Side-chain substitutions in a minibinder against a pentapeptide repeat protein

The target is a pentapeptide repeat protein. Its binding site runs across a series of neighbouring loops, rich in acidic and basic side chains, and ends at a short helix.

Target sequence: MAPKPKSRQAPQIDHDILTEDFAAQLDSGAVHDALAADTTLPPFVSPRGQSARLDRCLWRNVTLTAPNARGLRLYDTQIEGSDLANLDLTGGHLERVEITGTRLTGATFTEAQLKSVLFRECKLDLAFFRMARLQHCVFERCNLTDADLYNADLTGTIFKDCDLSRAELSHAKLIQADVRDCRLDGLRGTPADMAGLMISPDQAPQLITLFGVKVKW

Starting binder sequence: HITEADLGGRPPTLAEKKQLLRQMIELAAQRSVVQDQQFAVYGQKTELSDRDDDGNPALARRLEERRIELDRQADVIRAQINEVWRLLT

A model of the two together, with the target as the first chain:
Amino acid sequence: MAPKPKSRQAPQIDHDILTEDFAAQLDSGAVHDALAADTTLPPFVSPRGQSARLDRCLWRNVTLTAPNARGLRLYDTQIEGSDLANLDLTGGHLERVEITGTRLTGATFTEAQLKSVLFRECKLDLAFFRMARLQHCVFERCNLTDADLYNADLTGTIFKDCDLSRAELSHAKLIQADVRDCRLDGLRGTPADMAGLMISPDQAPQLITLFGVKVKW
Amino acid sequence: HITEADLGGRPPTLAEKKQLLRQMIELAAQRSVVQDQQFAVYGQKTELSDRDDDGNPALARRLEERRIELDRQADVIRAQINEVWRLLT
Repeated sequence: MAPKPKSRQAPQIDHDILTEDFAAQLDSGAVHDALAADTTLPPFVSPRGQSARLDRCLWRNVTLTAPNARGLRLYDTQIEGSDLANLDLTGGHLERVEITGTRLTGATFTEAQLKSVLFRECKLDLAFFRMARLQHCVFERCNLTDADLYNADLTGTIFKDCDLSRAELSHAKLIQADVRDCRLDGLRGTPADMAGLMISPDQAPQLITLFGVKVKW
Repeated sequence: HITEADLGGRPPTLAEKKQLLRQMIELAAQRSVVQDQQFAVYGQKTELSDRDDDGNPALARRLEERRIELDRQADVIRAQINEVWRLLT
């Protein structure tokens, strides 16, 4: 049996074989090896309510007609420079996905499962990750201000150079989560919720306010 | 500023600990200023990418160069913070 990967795995996608028939394939509820560029995509829920499955897709400068993508299954896919504000990925399944330079303000990942997902230079302000499960995920240079991470499993999640100001972390699992390069002003949660979180020493005053303590010099 | 060389391997005195704490406060303030600049650049890069504006590659290159430099400055400050912490503990 192959050993479990020790770090985030990148999408396994070959840009040279992508076709430009994404929307046509979507009618069947399954898309593979397809590019969507400079376009507006239809909702991912069929008239019968079935979720779509996307394998080895590339989105560039995409918007959505409506933000409904509940239960979307997304594998080995890259999303770049897109406007996906308010995207509803409730109950979604993402594995080996990279999302870069993309607006995801107010997007919902409630109860989603994310494995080996990278968000780079994304606007994720006001995003919802309530009860989401993240494994081997990385957020890099993202705006996560006012994000709702209530009861999310963030075990081992890496946040590099992110703004986590006023994020909600109550009941989140933060064992081995790393926020050492992040802004943590006004972070919400209880001290018990912070167990196992990796910080740098200069971040301690930002966190001590969770104890109801005022820092004066 | 108190450095490793000033201590020569011995633990800091109470007066030296107080000065190291002042150094930490100053470094935290410096980090905050750099972070403000970093977040502004990250946002500008996202907005440019989100608009898919192929007609401004010079701006995209300048923003990337600025990001790299700011991230380097943040790394230097982080290393200084870690050293002050090591001397305190």

The binder has 89 residues. Its first helix supplies most of the contacts, with others coming from the following loop and second helix. The structures and binding effects described here may be plausible, but all are computed rather than measured. Each variant is compared with the baseline, meaning the best design so far, and all substitutions are in the binder.

1. Arg31Lys changes a first-helix residue that hydrogen-bonds to the target's Ser200 and Arg180 backbone and forms a salt bridge with its Asp202. After this substitution, the binder is predicted to hold the target about as tightly as the baseline does. Lysine gives up the hydrogen bonds but pairs with both Asp181 and Asp202 of the target, which may be an even trade. The starting design remains the baseline.

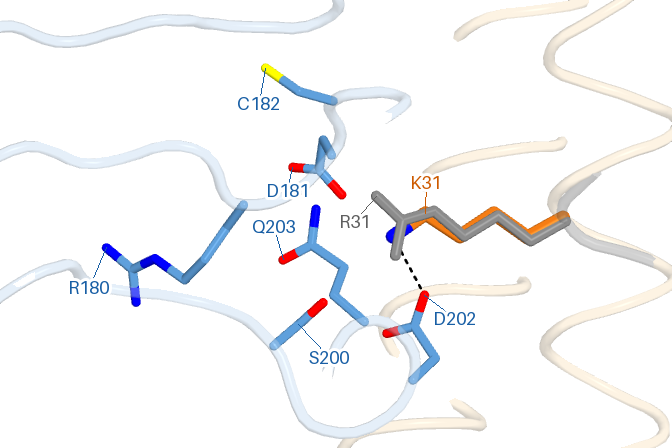
Arg31Lys, with the old side chain in gray, the new one in orange, and target residues including Arg180, Asp181, Ser200 and Asp202 in blue. Dashes in these pictures mark polar contacts in a single prediction; only those that persist from model to model count as bonds in the text.

2. Ala28Asn/Phe39Asn/Asp71Phe involves both helices. On the target side, Asp202 grazes the alanine, Cys162, Asp163 and Arg183 cradle the phenylalanine, and Asp161 lies near the aspartate. In the model, the combination appears to compromise binding severely, and it is dropped. No reliable bound arrangement emerges. Losing the aromatic ring is a plausible cause, though the three effects cannot be separated.

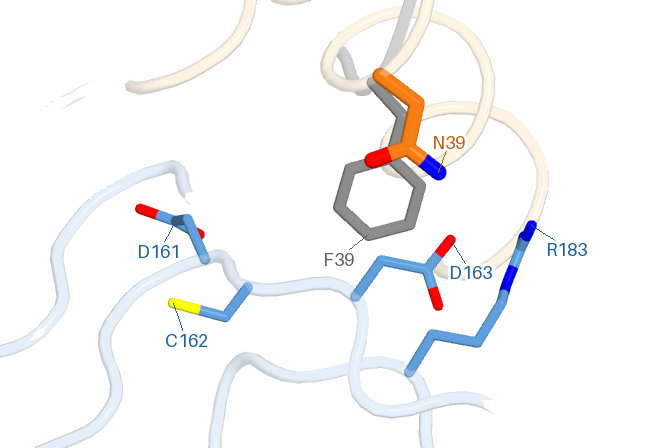
Phe39Asn, overlaid on the earlier design's pose, near target Cys162, Asp163 and Arg183.

3. Thr46Gly/Asp50Leu/Arg78Lys alters three polar residues. Thr46 rests against target Gly101 and Lys123 and hydrogen-bonds to the Glu121 backbone, Asp50 bonds to the backbone of target Asp83 despite their shared charge, and Arg78 pairs with target Asp181. Given these substitutions, the variant is expected to roughly equal the baseline in binding, and it is not kept. Gly46 makes no lasting contact, Leu50 settles against target Ser82, Asp83 and Arg103, and Lys78 preserves the salt bridge. A gain at position 50 could be cancelling a loss at 46.

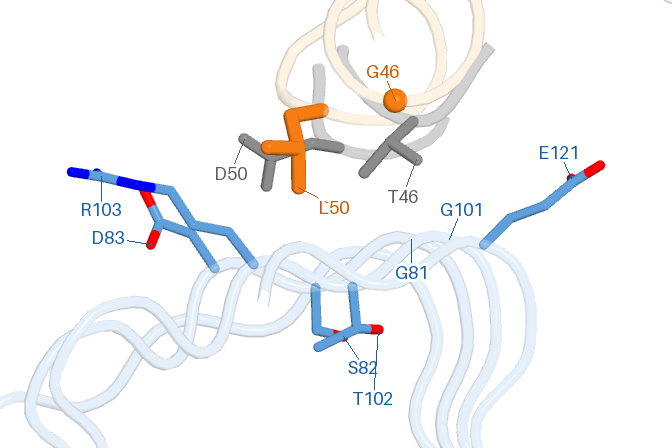
Asp50Leu and Thr46Gly with target Ser82, Asp83, Gly101, Arg103 and Glu121.

4. Asp36Thr replaces a first-helix residue that forms a salt bridge with target Arg183. After the change, the modelled binder grips the target more tightly than the baseline does. Thr36 hydrogen-bonds to the same arginine. Elsewhere, binder Leu21 meets target Trp217, while binder Asp50 eases away from target Asp83. The contacts do not fully explain the gain, but a neutral hydroxyl may suit an arginine that has acidic neighbours. This variant becomes the baseline.

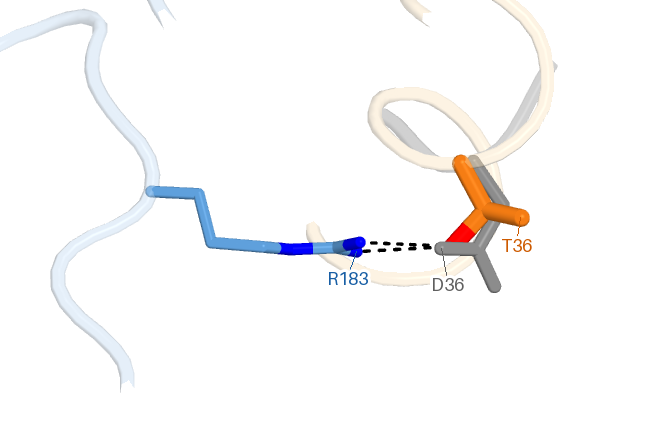
Asp36Thr beside target Arg183.

5. Met24Ile/Ser49Gln/Arg51Tyr spans the first helix. Met24 lies against target Pro201 and Asp202, Ser49 hydrogen-bonds to the backbone of target Gly101, and Arg51 has no consistent partner. By the calculation, the set appears to be neutral, so the baseline stands. Ile24 keeps methionine's contacts, Gln49 loses the hydrogen bond, and Tyr51 only brushes target Asn61, Asp83 and Arg103. New packing by binder Ala28 and Gln35 may make up for the missing bond.

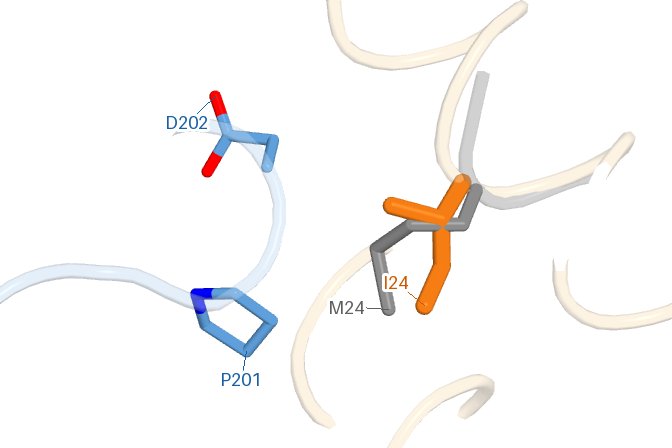
Met24Ile next to target Pro201 and Asp202.

6. Gln35Met/Lys45Glu/Glu47Asp also lies in the first helix. Gln35 skims target Asp181, Cys182 and Arg183, Lys45 forms a salt bridge with target Glu121, and Glu47 has no stable contact. With these substitutions, the variant is expected to fall far short of the baseline in binding, and it is set aside. Its position on the target is uncertain. The charge reversal is the natural suspect, since it would put an acid opposite Glu121, but it is not tested alone.

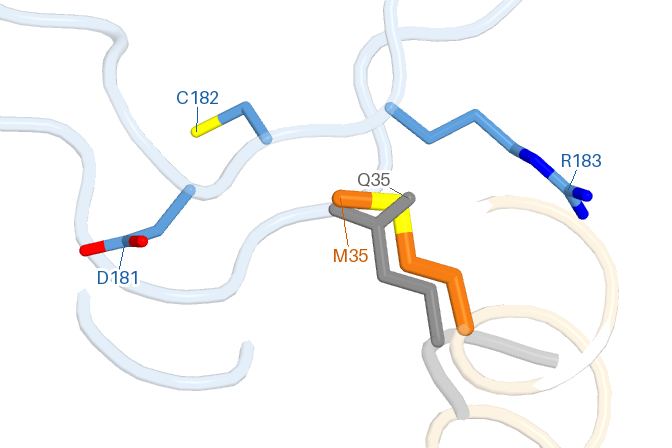
Gln35Met with target Asp181, Cys182 and Arg183.

7. Ile25Ala/Asp52Gly/Asp53Pro changes one first-helix residue and two in the loop, none of which touches the target consistently in the baseline. After these substitutions, the binder is predicted to hold on more tightly. Ala25 takes over from binder Leu21 against target Trp217, Pro53 meets target Asp38, and Gly52 grazes target Asn61, while binder Met24 and Ser32 lose some contact. A closer fit at the tryptophan could help, as could a less acidic loop near Asp38. All three are carried forward, with their separate contributions unknown.

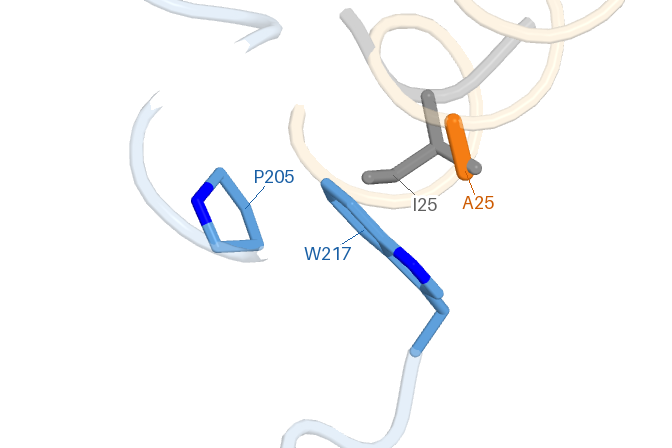
Ile25Ala near target Pro205 and Trp217.

8. Arg78Lys, now on its own, alters the second-helix residue paired with target Asp181. In the prediction, it appears to be neutral. Lysine keeps that salt bridge, as a like-for-like charge often does, although the one between binder Arg67 and target Glu121 lapses. The baseline retains arginine.

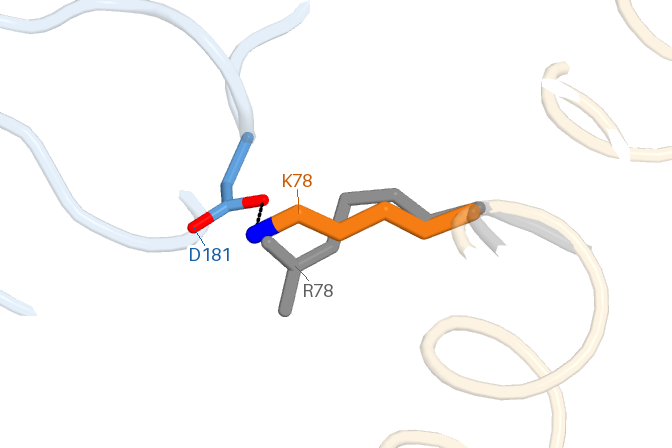
Arg78Lys opposite target Asp181.

9. Ala25Tyr/Gln35Ile/Pro53Arg replaces residues that lie against target Trp217, Arg183 and Asp38, respectively. Given this combination, the variant is expected to bind far less well than the baseline, and it is discarded. No trustworthy complex is available to explain why. Tyrosine may crowd the tryptophan, branched isoleucine may fit poorly, or the loop may loosen without proline.

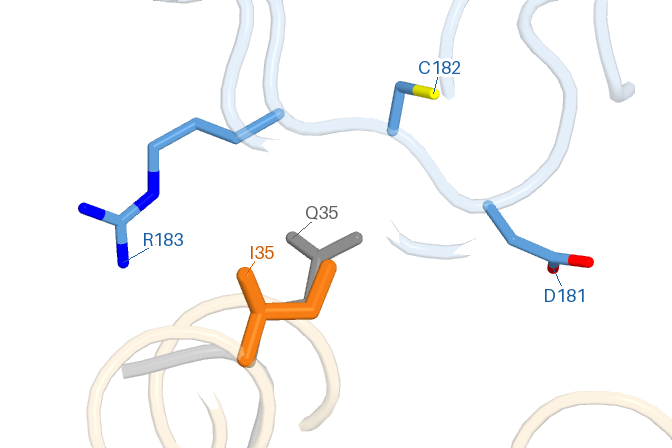
Gln35Ile beside target Asp181, Cys182 and Arg183.

10. Tyr42Lys swaps a first-helix ring that rests on target Arg141 and Asp161. After this single change, the binder is computed to hold the target much more loosely than the baseline does, and it cannot be placed with confidence. Lysine might seem a good partner for the aspartate, but it lacks a flat face to lay against the arginine and would probably repel it. Tyr42 stays.

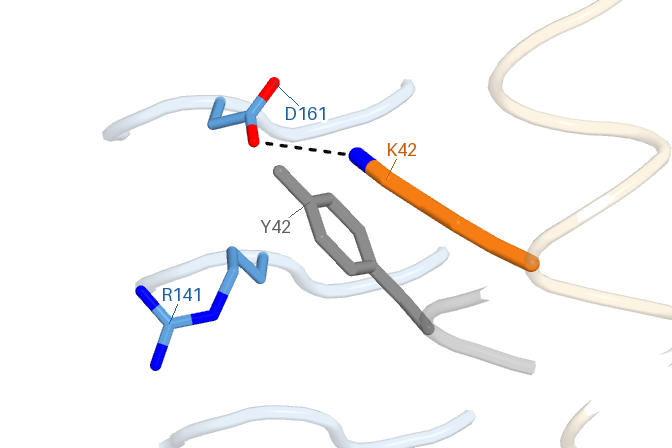
Tyr42Lys with target Arg141 and Asp161.

11. Phe39Met changes the ring one helical turn earlier, which covers target Cys162, Asp163 and Arg183. According to the model, it appears to compromise binding. Methionine still reaches Cys162 and Asp163 but misses Arg183. Binder Ser32 regains a hydrogen bond to that arginine, while binder Pro53 slips off target Asp38. A flexible hydrophobic chain seems an incomplete stand-in for a broad ring, and Phe39 is retained.

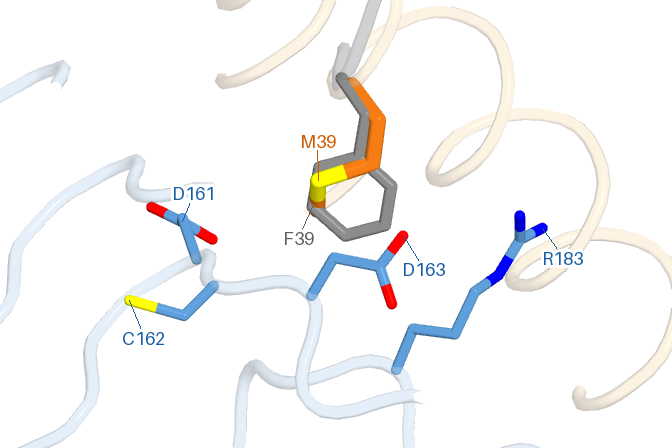
Phe39Met among target Asp161, Cys162, Asp163 and Arg183.

12. Leu21Trp/Phe39Asn/Ser49Pro replaces the same ring, along with a leucine that brushes target Trp217 and a serine bonded to the backbone of target Gly101. With all three, the variant is expected to trail the baseline by a wide margin, and it is not adopted. Its contacts cannot be read reliably. Both variants containing Asn39 fare badly, consistent with a need for the ring, but proline could also distort the helix and tryptophan adds considerable bulk.

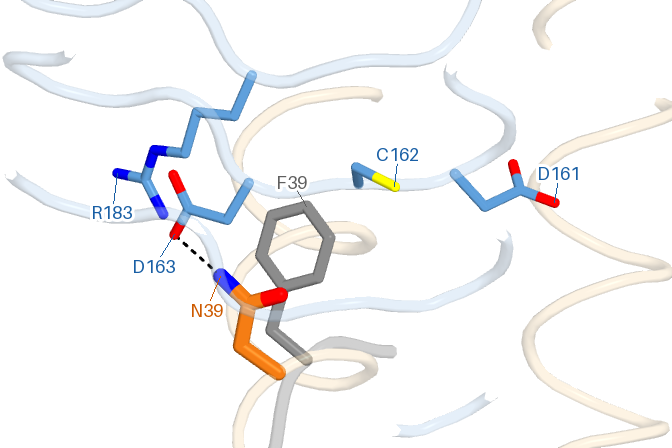
Phe39Asn with target Asp161, Cys162, Asp163 and Arg183.

13. Arg31Lys/Thr36Asp/Tyr42Phe revisits the arginine that engages target Arg180, Ser200 and Asp202, the threonine bonded to target Arg183, and the tyrosine on target Arg141 and Asp161. After these substitutions, the predicted hold is far looser than the baseline's, with no convincing placement, and none is kept. Lys31 alone is neutral in variant 1, whereas Asp36 reverses the gain of variant 4. That reversal probably contributes, and the missing tyrosine hydroxyl may too.

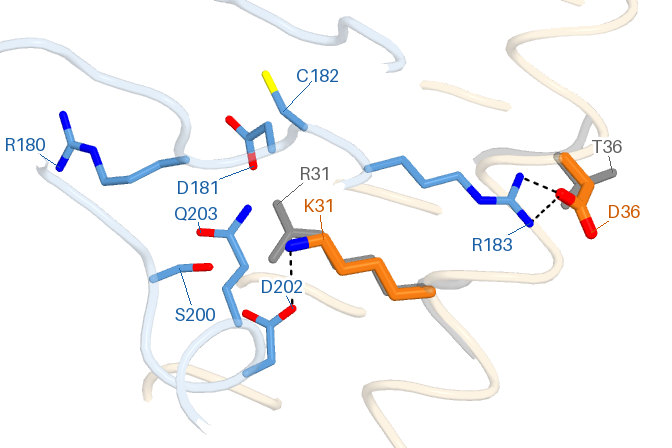
Arg31Lys and Thr36Asp near target Arg180, Asp181, Arg183, Ser200 and Asp202.

14. Asp50Ile acts near the end of the first helix, where the aspartate hydrogen-bonds to the backbone of target Asp83 while sitting close to its negative charge. In the calculation, the substitution appears to boost binding. Isoleucine spreads across target Gly81, Ser82, Asp83 and Arg103. Broader packing and relief from repulsion probably outweigh the lost hydrogen bond, which also fits the behaviour of leucine in variant 3. Ile50 joins the baseline.

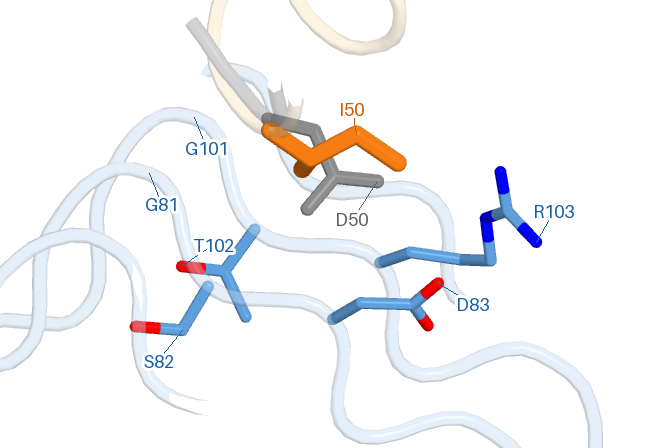
Asp50Ile with target Gly81, Ser82, Asp83 and Arg103.

15. Thr46Gly removes a side chain that nestles against target Gly101, Thr102 and Lys123 and hydrogen-bonds to the Glu121 backbone. Given this substitution, the variant is expected to fall short of the baseline in binding. Glycine only skims Gly101, and binder Ile50 loses its contact with target Gly81, Ser82 and Asp83. Threonine therefore seems to help seat its neighbour as well, and glycine may also weaken the helix. This supports the idea of offsetting effects in variant 3. Thr46 remains.

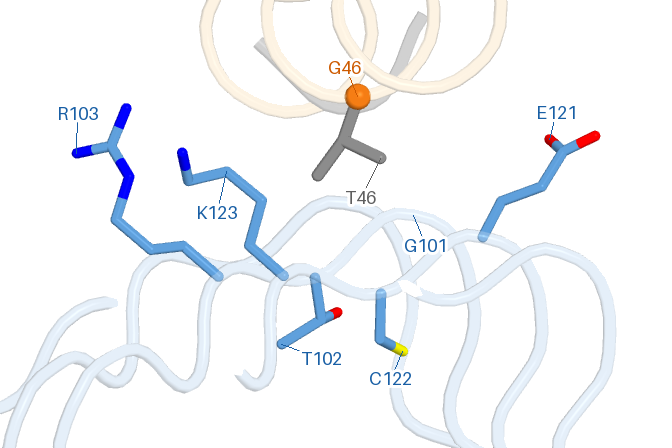
Thr46Gly beside target Gly101, Thr102, Glu121 and Lys123.

16. Arg78Ala takes away the positive charge paired with target Asp181. After the change, the binder is predicted to hold on about as tightly as the baseline does. Alanine makes no lasting contact, and binder Ile50 draws back from target Asp83 and Arg103. These losses do not explain the even result, though a salt bridge can be worth little when water competes for both partners. The baseline is unchanged.

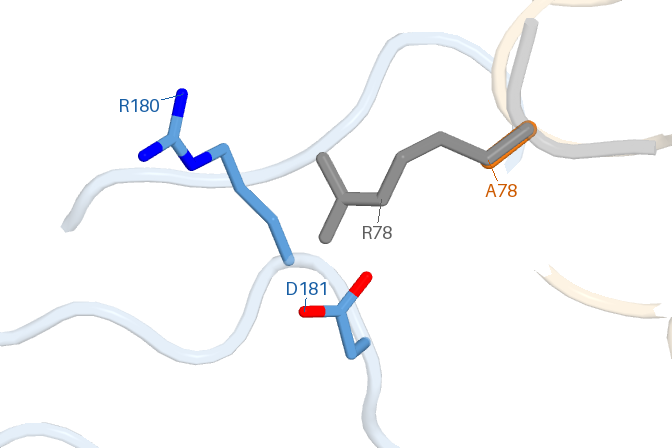
Arg78Ala near target Arg180 and Asp181.

The best design overall is variant 14, which carries Ile25Ala/Asp36Thr/Asp50Ile/Asp52Gly/Asp53Pro. It is predicted to bind far better than the starting design, and its interface is modelled with confidence.

Final binder sequence: HITEADLGGRPPTLAEKKQLLRQMAELAAQRSVVQTQQFAVYGQKTELSIRGPDGNPALARRLEERRIELDRQADVIRAQINEVWRLLT

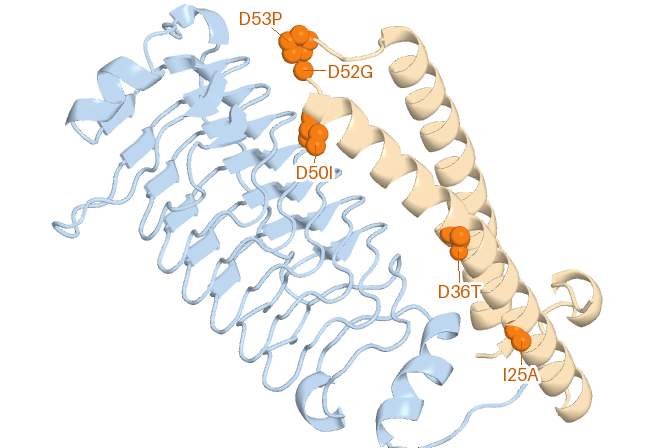
The final complex, with the target in pale blue, the binder in pale orange, and side chains that differ from the start as orange spheres.

For this target, the predictions favor an interface carried by the binder's first helix. They prefer aromatic rings at positions 39 and 42, lying against target Arg183 and Arg141, and threonine at 46, which combines packing with a backbone hydrogen bond. They also favor fewer aspartates, with a neutral hydrogen-bonding threonine at 36 and a hydrophobic isoleucine at 50. A small residue at 25 and a glycine-proline pair at 52 and 53 are supported only as a group.

There is more latitude at binder position 31, where either arginine or lysine pairs with target Asp202, and at 78, which tolerates even alanine. The predictions argue most directly against lysine at 42, and also against methionine at 39, glycine at 46 and aspartate at 36 or 50. Evidence from combined substitutions adds a more tentative case for keeping position 45 positive opposite target Glu121, avoiding asparagine at 39, and leaving proline out of the helix at 49.